The target is a pyridoxamine 5'-phosphate oxidase family protein from Patescibacteria bacterium.

Target sequence: MSRPENFKKNEKAKYFLNQHWATTIVSTADKQGKPRAALFASLTMIDNSTIIMACSDFQKTYKNLKENPYAHFLVIGLGRDYLDYEGVDGVRVIAKLAKDKKDGAYFKLFQKKMSSIGYKMTNYLVFKVIEIHSLAFMPRIENNKDK

Starting minibinder sequence: MKKVIVTRPLYVESPEELVEYLSKFPGVVSVELSNEEAEEIDGVDVVVGELKITLDDGSVQDMGVVLAKVEAEIEENGEFEEKNVLLAKAYDLN

Co-folded model of the target and the binder:
């Protein structure tokens, strides 16, 4: 069940975005299109179309999202089976910022987490998924006689 | 120093099932879920909580958990069925 090879795109995105060790590269751009990429680990894909993410309003990523609400989420994960050392698997998700929240249970939990490492969390962001794409760097060696 | 690493998201039918699942890991002495709080985020029912895992080397691991109510395809007896379950993701708090 938790193996990604048989998932619909939504199940694959939930699998990789919600992995504990999988750190997500979040790319944003300002209104002129100048890009930025940053690492975020405090995020959850909470259903097939919704991603929540802890953020701080002094970060350039946040400022970009207020000017240009699109974000690209790149998650690189372990491949399946015995090919992990040769294969890279994962997902790329394009989403649009829908809500910017400063309260609630998720906010309180992640404010506690961020405070424990000396950072001030000011917001969590709610994104609505637009596109999901599988990530594959290398061709997989598959036995085509198994369907 | 021992530590539980949940490398993949978990589908559970209840918060109690999550606790039971984690309690079966080698080296785990106890698992406690506390401070559960419900929130609706953009139409999605979510429960947030804190996990405390005590390990047999005396260490204690604190995690946050997000449990989101989702529909998922779950394999049962060789078939995939759509079910309403909780998708659980755990985070280190320290």
């Amino acid at each position: 069940m938790s193996r990604p090879e048989n998932f619909k795109k939504n199940e694959k995105a939930k699998y990789f975005l919600n992995q504990h060790w999988a750190t997500t590269i979040v790319s944003t751009a300002d209104k002129q299109g100048k890009p930025r990429a940053a690492l975020f680990a405090s995020l959850t894909m909470i259903d097939n179309s919704t991603i929540i993410m802890a953020c701080s309003d002094f970060q350039k990523t946040y400022k970009n999202l207020k000017e240009n609400p699109y974000a690209h989420f790149l998650v690189i994960g372990l491949g399946r089976d015995y090919l992990d050392y040769e294969g890279v698997d994962g997902v790329r998700v394009i989403a649009k910022l829908a809500k910017d929240k400063k309260d609630g249970a998720y906010f309180k939990l992640f404010q506690k987490k961020m405070s424990s490492i000396g950072y001030k969390m000011t917001n969590y962001l709610v994104f609505k998924v637009i596109e999901i794409h599988s990530l594959a760097f290398m061709p997989r060696i598959e036995n085509n006689k198994d369907k | 120093m021992k530590k539980v690493i949940v490398t993949r998201p978990l589908y559970v039918e209840s918060p109690e099932e999550l606790v039971e699942y984690l309690s079966k890991f080698p080296g785990v002495v106890s698992v406690e879920l506390s401070n559960e709080e419900a929130e609706e985020i953009d139409g999605v029912d979510v429960v947030v909580g804190e996990l405390k895992i005590t390990l047999d080397d005396g260490s204690v691991q604190d995690m946050g958990v997000v449990l989101a109510k989702v529909e998922a395809e779950i394999e049962e007896n060789g078939e995939f069925e759509e079910k309403n379950v909780l998708l659980a993701k755990a985070y280190d708090l320290n």

All structures and binding effects described here are computed predictions that only experiments could confirm.

The first variant carries p.Ile74Val, which is predicted to be tolerated, with essentially no change in binding. Neither isoleucine nor valine makes steady contact with the target from this position in the binder's fifth strand, so the missing carbon probably matters little. The starting design remains the parent, the best design so far, on which the next variant is built.

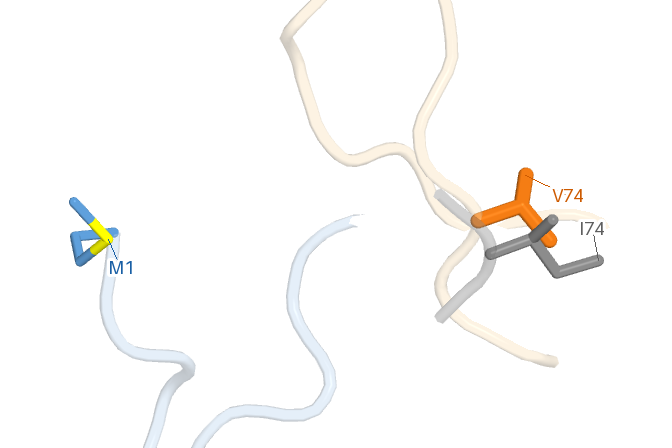
p.Ile74Val near target Met1, with the old side chain in gray, the new one in orange and the target in blue. Each close-up shows one of several predicted models, with close polar atoms joined by dashes; a bond that most other predictions lack is treated as absent in the text.

With p.Val44Trp, p.Glu50Gln, p.Glu73Asp and p.Lys89Glu, predicted binding is much weaker. No reliable complex emerges, so only the parent's contacts offer clues. There, binder Val44 rests on target Ile46 and Asp47, while Glu50 and Glu73 form salt bridges with target Lys112 and Lys8. Binder Lys89 donates hydrogen bonds to the backbone of target Leu17 and Leu43, which a negatively charged glutamate cannot do. Added bulk, lost charge, shorter reach and charge reversal could each contribute, and the parent is kept.

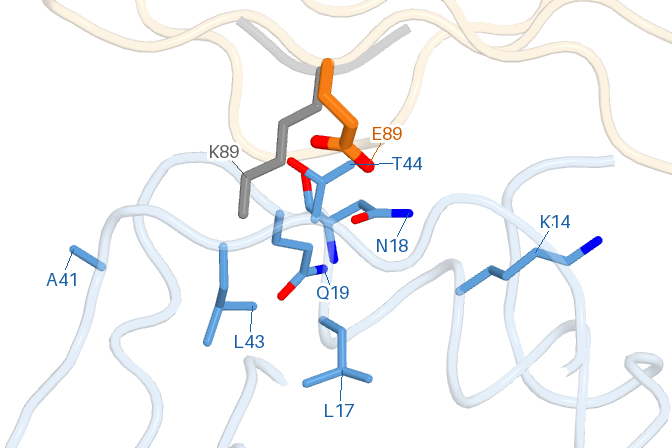
p.Lys89Glu overlaid on the parent's pose, near target Leu17, Asn18, Leu43 and Thr44.

Next comes p.Val70Ser, and predicted binding is stronger. In the fifth strand, valine simply rests against target Asp47. Serine keeps that contact and adds a hydrogen bond to target Lys14, although binder Pro9 loses touch with target Tyr15. A small hydroxyl group probably suits these charged neighbors better than a hydrocarbon does. This variant becomes the parent.

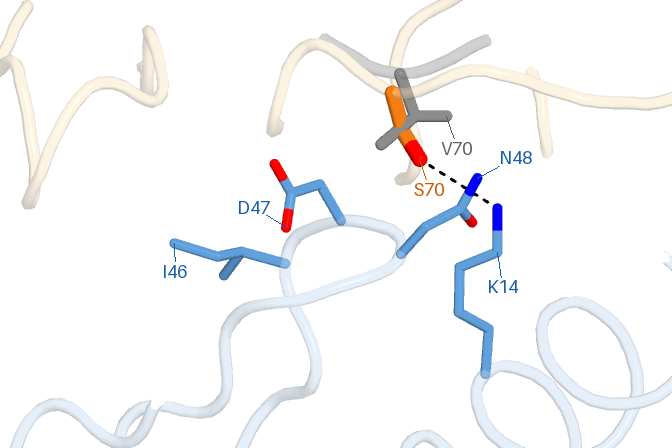
p.Val70Ser with target Lys14, Ile46, Asp47 and Asn48.

Combining p.Val46Ile, p.Glu71Tyr, p.Ile74Val and p.Tyr91Phe has a positive predicted effect. In the sixth strand, binder Tyr91 hydrogen-bonds to target Thr44 and the Leu43 backbone and lies against Phe110. Phenylalanine gives up those bonds but packs more broadly, against target Leu109, Phe110 and Lys113, which may suit this largely nonpolar patch. The binder's new Ile46 only grazes the target, Tyr71 loses a backbone hydrogen bond to target Lys14, and Val74 stays clear. No single substitution can be credited, and all four carry forward.

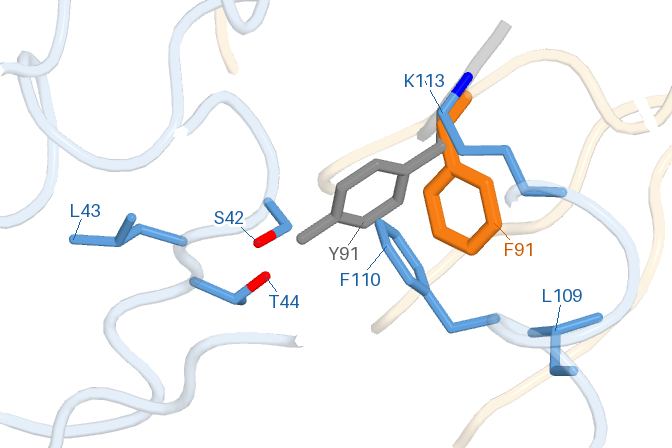
p.Tyr91Phe with target Leu43, Thr44, Leu109, Phe110 and Lys113.

On its own, p.Ile41Asp is predicted to be highly damaging. In the parent, Ile41 of the third strand nestles among target Ile46, Ile52, Tyr106, Tyr124 and Val126. Aspartate would put a charge into this hydrophobic pocket while filling less of it, which likely explains why no dependable binding mode is found. The parent stands.

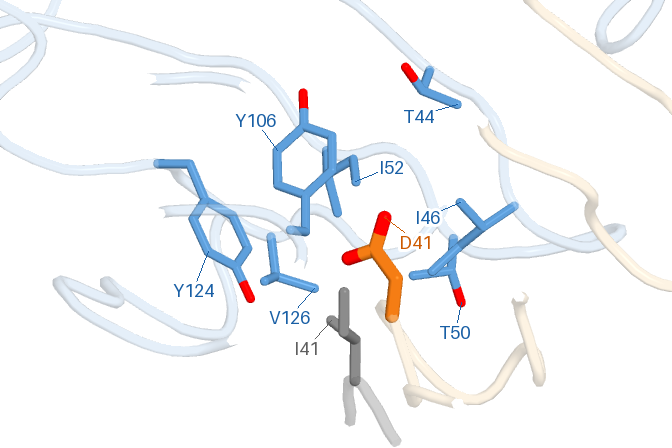
p.Ile41Asp overlaid on the parent's pose, among target Ile46, Ile52, Tyr106, Tyr124 and Val126.

The pair p.Ile46Leu and p.Ala68Lys makes predicted binding much weaker. Both new side chains, in the fourth and fifth strands, lie against the target's Ile46, while binder Asp42 loses contacts with target Lys99 and Lys128. A long, charged lysine may fit poorly where alanine meets a hydrophobic surface, but the leucine could also be responsible. Neither is retained.

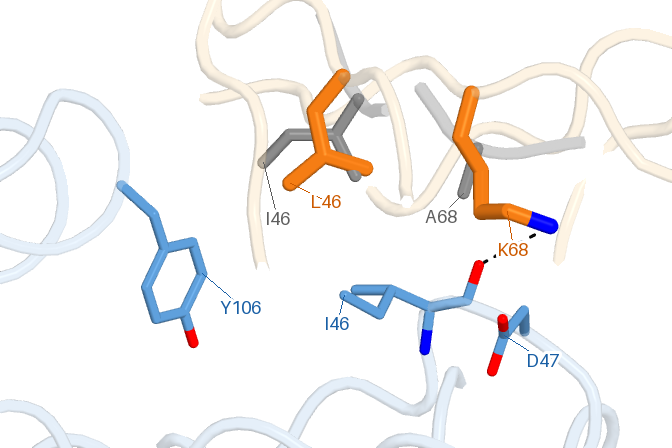
Binder p.Ala68Lys and p.Ile46Leu beside target Ile46, Asp47 and Tyr106.

For p.Glu39Gln, p.Glu50Asp, p.Val66Ala and p.Tyr71Leu together, the predicted effect is strongly negative, and the binder cannot be placed reliably. The parent's Glu39 hydrogen-bonds to the backbone of target Ala105 and Tyr106 at the start of a helix, where a negative charge is generally favorable and neutral glutamine would offer less. Shortening binder Glu50 and Val66 could also loosen their respective contacts with target Lys112 and Tyr106, whereas Tyr71 has little contact to lose. The parent is unchanged.

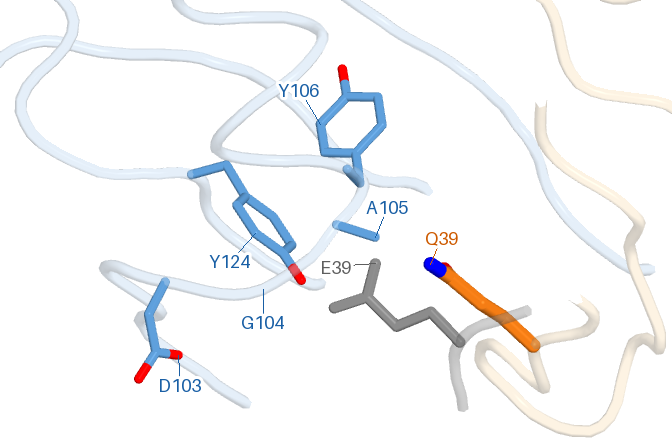
p.Glu39Gln overlaid on the parent's pose, near target Gly104, Ala105 and Tyr106.

A variant with p.Ala68Val, p.Glu73Asp, p.Leu87Tyr and p.Leu93Val is predicted to bind far more weakly. The binder shifts on the target, and although Val68 still meets target Ile46, positions 73, 87 and 93 stop packing against target Phe7, Lys14 and Leu109, respectively. Binder Asp42 also loses its backbone hydrogen bond to target Lys128. The harm may be spread over several sites, and the variant is dropped.

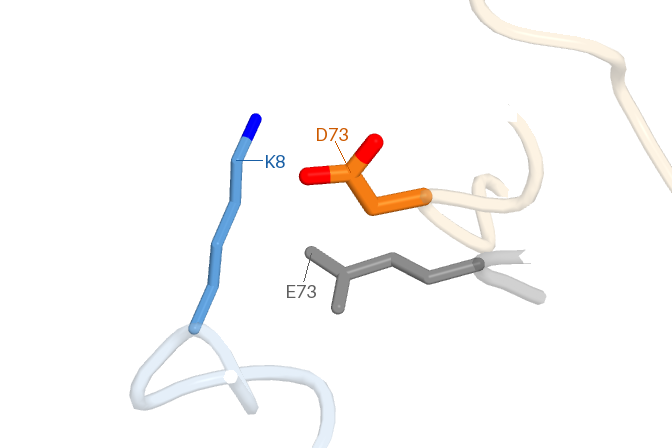
p.Glu73Asp near target Lys8, with the parent overlaid on the new pose.

Introducing p.Glu37Ala, p.Val66Thr, p.Phe80His and p.Phe91Leu is predicted to be very damaging. In the parent, binder Glu37 touches target Ala105, Val66 touches Tyr106, Phe80 touches Arg3 and Pro4, and Phe91 covers the patch around Phe110. Each replacement is smaller or more polar, so cumulative loss of packing is plausible, though there is no trustworthy complex to inspect. The parent is retained.

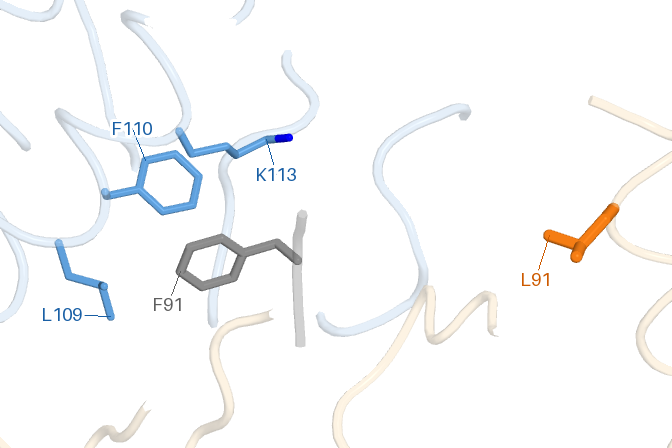
p.Phe91Leu overlaid on the parent's pose, beside target Leu109, Phe110 and Lys113.

Predicted binding is much weaker with p.Ile41Tyr, p.Asp42Glu, p.Val44Asp and p.Gly64Ala, and no clear binding mode appears. Tyrosine may be too large for the pocket that binder Ile41 fills, and lengthening the loop residue Asp42 could misalign its salt bridges with target Lys99 and Lys128. Aspartate at binder position 44 would bring a charge against target Ile46, while Gly64 only brushes target Leu109. None is carried forward.

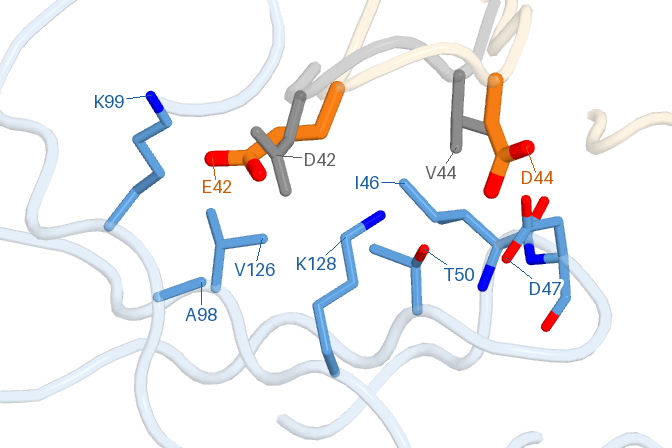
p.Asp42Glu and p.Val44Asp overlaid on the parent's pose, near target Ile46, Asp47, Lys99 and Lys128.

The set p.Ile46Met, p.Glu73Arg, p.Lys89Thr and p.Leu93Arg has a large negative predicted effect. Threonine is probably too short to reach the target Leu43 backbone as binder Lys89 does. The arginines replace residues that rest on target Phe7 and on Leu109 and Lys113, and the one at position 93 could be repelled by that lysine. Binder Ile46 makes only light contact. Without a credible complex these explanations remain guesses, and the parent stays.

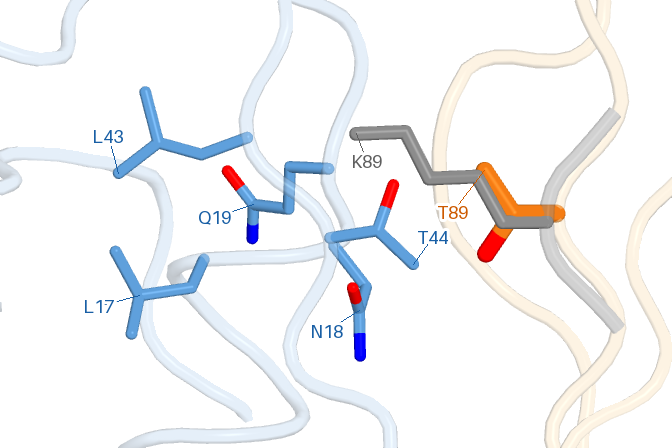
p.Lys89Thr overlaid on the parent's pose, near target Asn18, Leu43 and Thr44.

Pairing p.Ile41Leu with p.Lys89Glu makes predicted binding far weaker. The binder again fails to settle convincingly on the target. Leucine preserves hydrophobicity but branches differently in the pocket around target Ile52, and glutamate cannot reproduce the lysine's hydrogen bond to the target Leu43 backbone. Since p.Lys89Glu might account for the loss by itself, leucine's suitability is unresolved. Both are discarded.

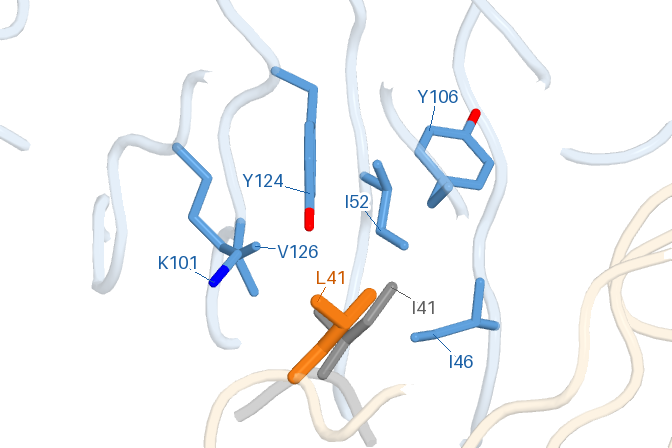
p.Ile41Leu among target Ile46, Ile52, Tyr106, Tyr124 and Val126.

Together, p.Val48Phe and p.Gly78Met are predicted to be severely damaging, and they yield no reliable complex. Val48, in the binder's fourth strand, fits against target Ala105, Tyr106 and Leu109, where an aromatic ring may lack room. Binder Gly78 scarcely reaches target Met1, but its loop may depend on glycine's flexibility. The parent is kept.

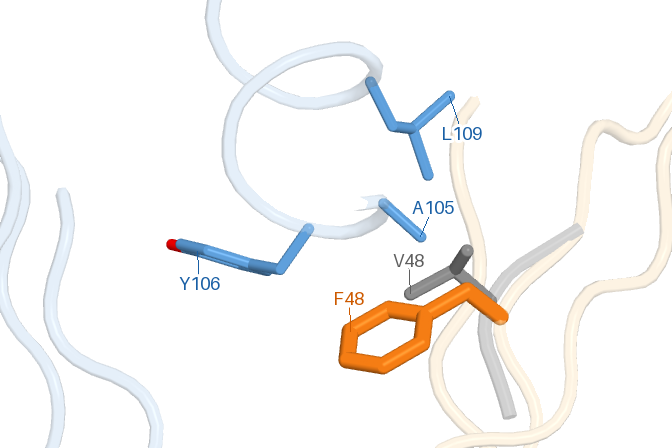
p.Val48Phe overlaid on the parent's pose, against target Ala105, Tyr106 and Leu109.

With p.Glu79Phe alone, the predicted effect is strongly negative. Neither side chain steadily touches the target from this position in the sixth strand, yet the binder moves and loses hydrogen bonds to target His20 and Lys128. Local contacts do not explain the result. The substitution is not adopted.

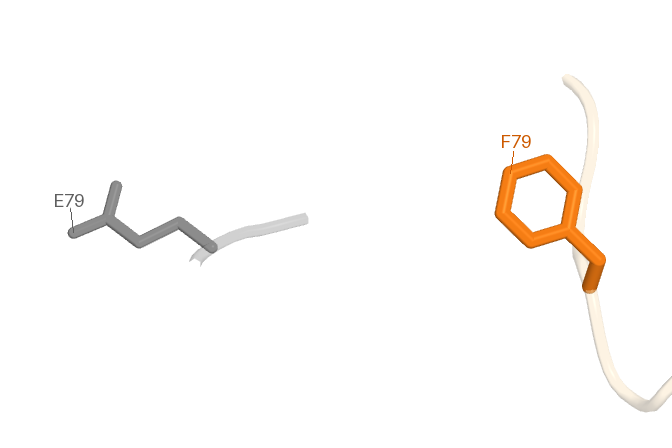
p.Glu79Phe, with the parent overlaid on the new pose and no target residue close enough to show.

The substitutions p.Ile5Thr and p.Ala90Val are predicted to be advantageous. Binder position 5, in a loop, makes no steady contact before or after, and Val90 in the sixth strand merely brushes target His20. Elsewhere, binder Ile46 and Val66 gain packing against target Tyr106 and Phe110, respectively, and Tyr71 gains a backbone hydrogen bond to target Lys14, while Val44 and Glu50 lose some packing. The benefit may be indirect, through a small change in how the binder sits. This is the new parent.

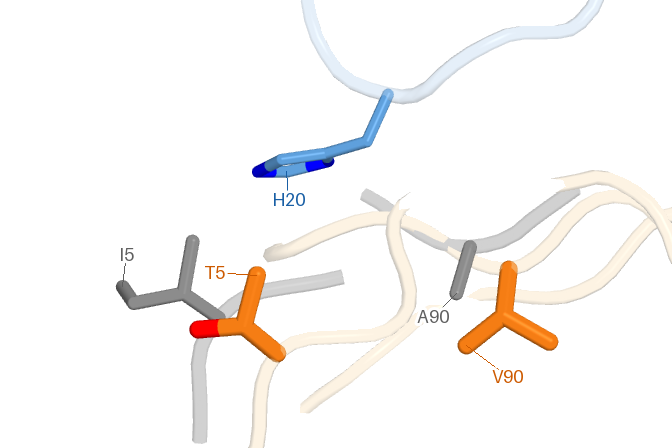
p.Ile5Thr and p.Ala90Val, with target His20.

When p.Glu39His joins p.Glu73Gln, predicted binding is much weaker and the binder's placement becomes uncertain. Both remove a negative charge. Histidine is unlikely to match binder Glu39 in bonding to the backbone of target Ala105 and Tyr106, whereas glutamine might preserve the packing of Glu73 against target Phe7. Position 39 is therefore the likelier cause, though it is not tested alone. The parent remains.

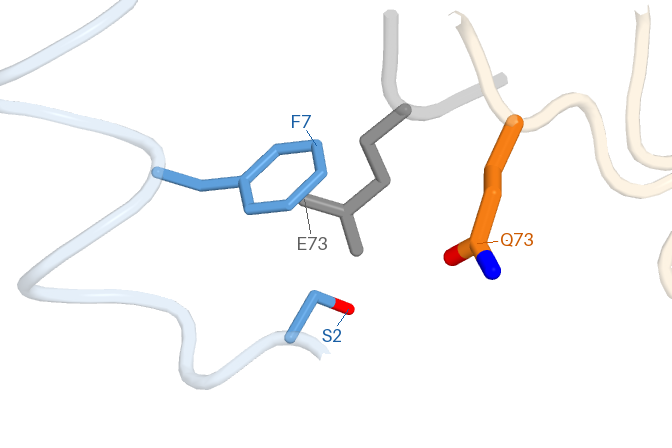
p.Glu73Gln overlaid on the parent's pose, near target Ser2 and Phe7.

A variant combining p.Val6Ala, p.Tyr71Glu, p.Asn84Lys and p.Asp92Ser has stronger predicted binding. Restoring glutamate at binder position 71 gives up a hydrogen bond to target Asn48 but keeps the backbone bond to Lys14. Binder Ala6 and Ser92 only skim the target, and Lys84 makes no steady contact. Binder Pro9, Val66 and Ser70 gain packing on target Lys14, Thr44 and Asp47, respectively, while binder residues 7 to 9 lose other contacts. These exchanges reveal no clear cause. All four substitutions enter the parent.

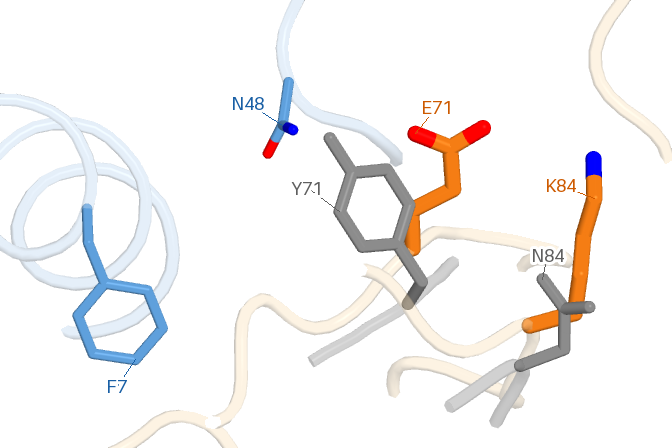
p.Tyr71Glu and p.Asn84Lys, with target Phe7 and Asn48.

With p.Asp42Asn, p.Glu73Asp, p.Val90Leu and p.Phe91Leu, the predicted effect is strongly negative. Binder Asn42 still touches target Val126 but, being neutral, forfeits the salt bridges to Lys99 and Lys128. The shorter Asp73 loses the parent's contacts with target Phe7, Asn10 and Glu11, and Leu91 no longer reaches target Leu109. Closer packing of binder Leu90 on target His20 apparently cannot compensate, so the parent is kept.

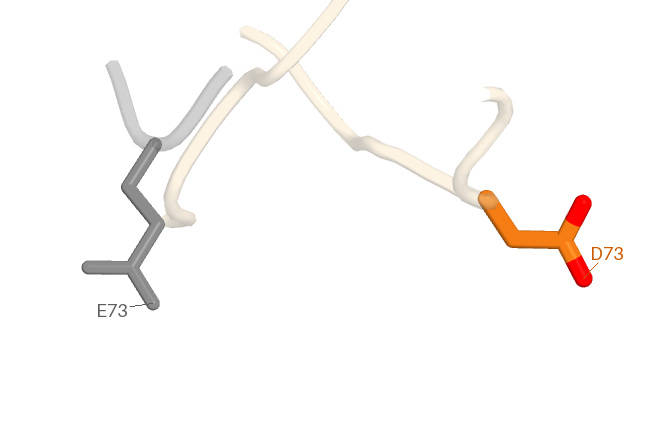
p.Glu73Asp, with the parent overlaid on the new pose and no target residue near enough to draw.

That parent is the best design overall, with a confidently modelled interface and much stronger predicted binding than the start. It carries p.Ile5Thr, p.Val6Ala, p.Val46Ile, p.Val70Ser, p.Ile74Val, p.Asn84Lys, p.Ala90Val, p.Tyr91Phe and p.Asp92Ser.

Final sequence: MKKVTATRPLYVESPEELVEYLSKFPGVVSVELSNEEAEEIDGVDIVVGELKITLDDGSVQDMGVVLAKSEAEVEENGEFEEKKVLLAKVFSLN

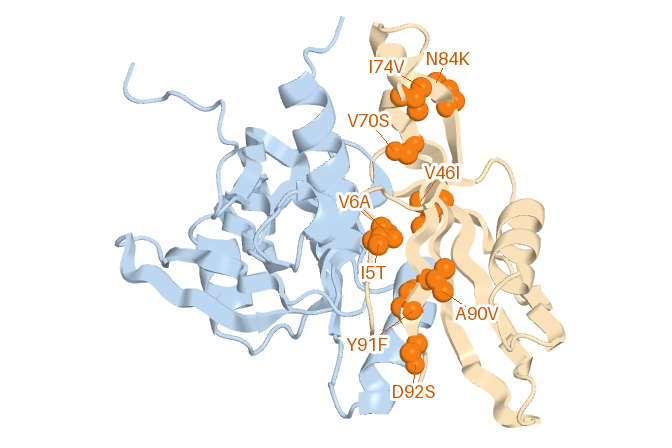
The final complex, with the target in pale blue, the binder in pale orange and side chains that differ from the start as orange spheres.

For this target, the predictions favor a closely fitted hydrophobic center. Binder Ile41 fills the pocket of target Ile46, Ile52, Tyr106, Tyr124 and Val126, supported by compact nonpolar side chains at binder positions 44, 46, 48, 66 and 68. Binder Phe91 and Leu93 extend that surface over target Leu109, Phe110 and Lys113.

Around it, the favored designs keep binder Glu39 at the helix backbone of target Ala105 and Tyr106, Asp42 between target Lys99 and Lys128, Glu50 beside target Lys112, Glu73 along the target's first helix, and Lys89 at the target Leu43 backbone. They also favor a small polar residue at binder position 70, near target Lys14 and Asp47.

The predictions argue most directly against aspartate at binder position 41 and phenylalanine at position 79. Adding bulk or charge to the center, or neutralizing, reversing or shortening the surrounding charged side chains, also looks unfavorable, although that evidence comes from combined substitutions.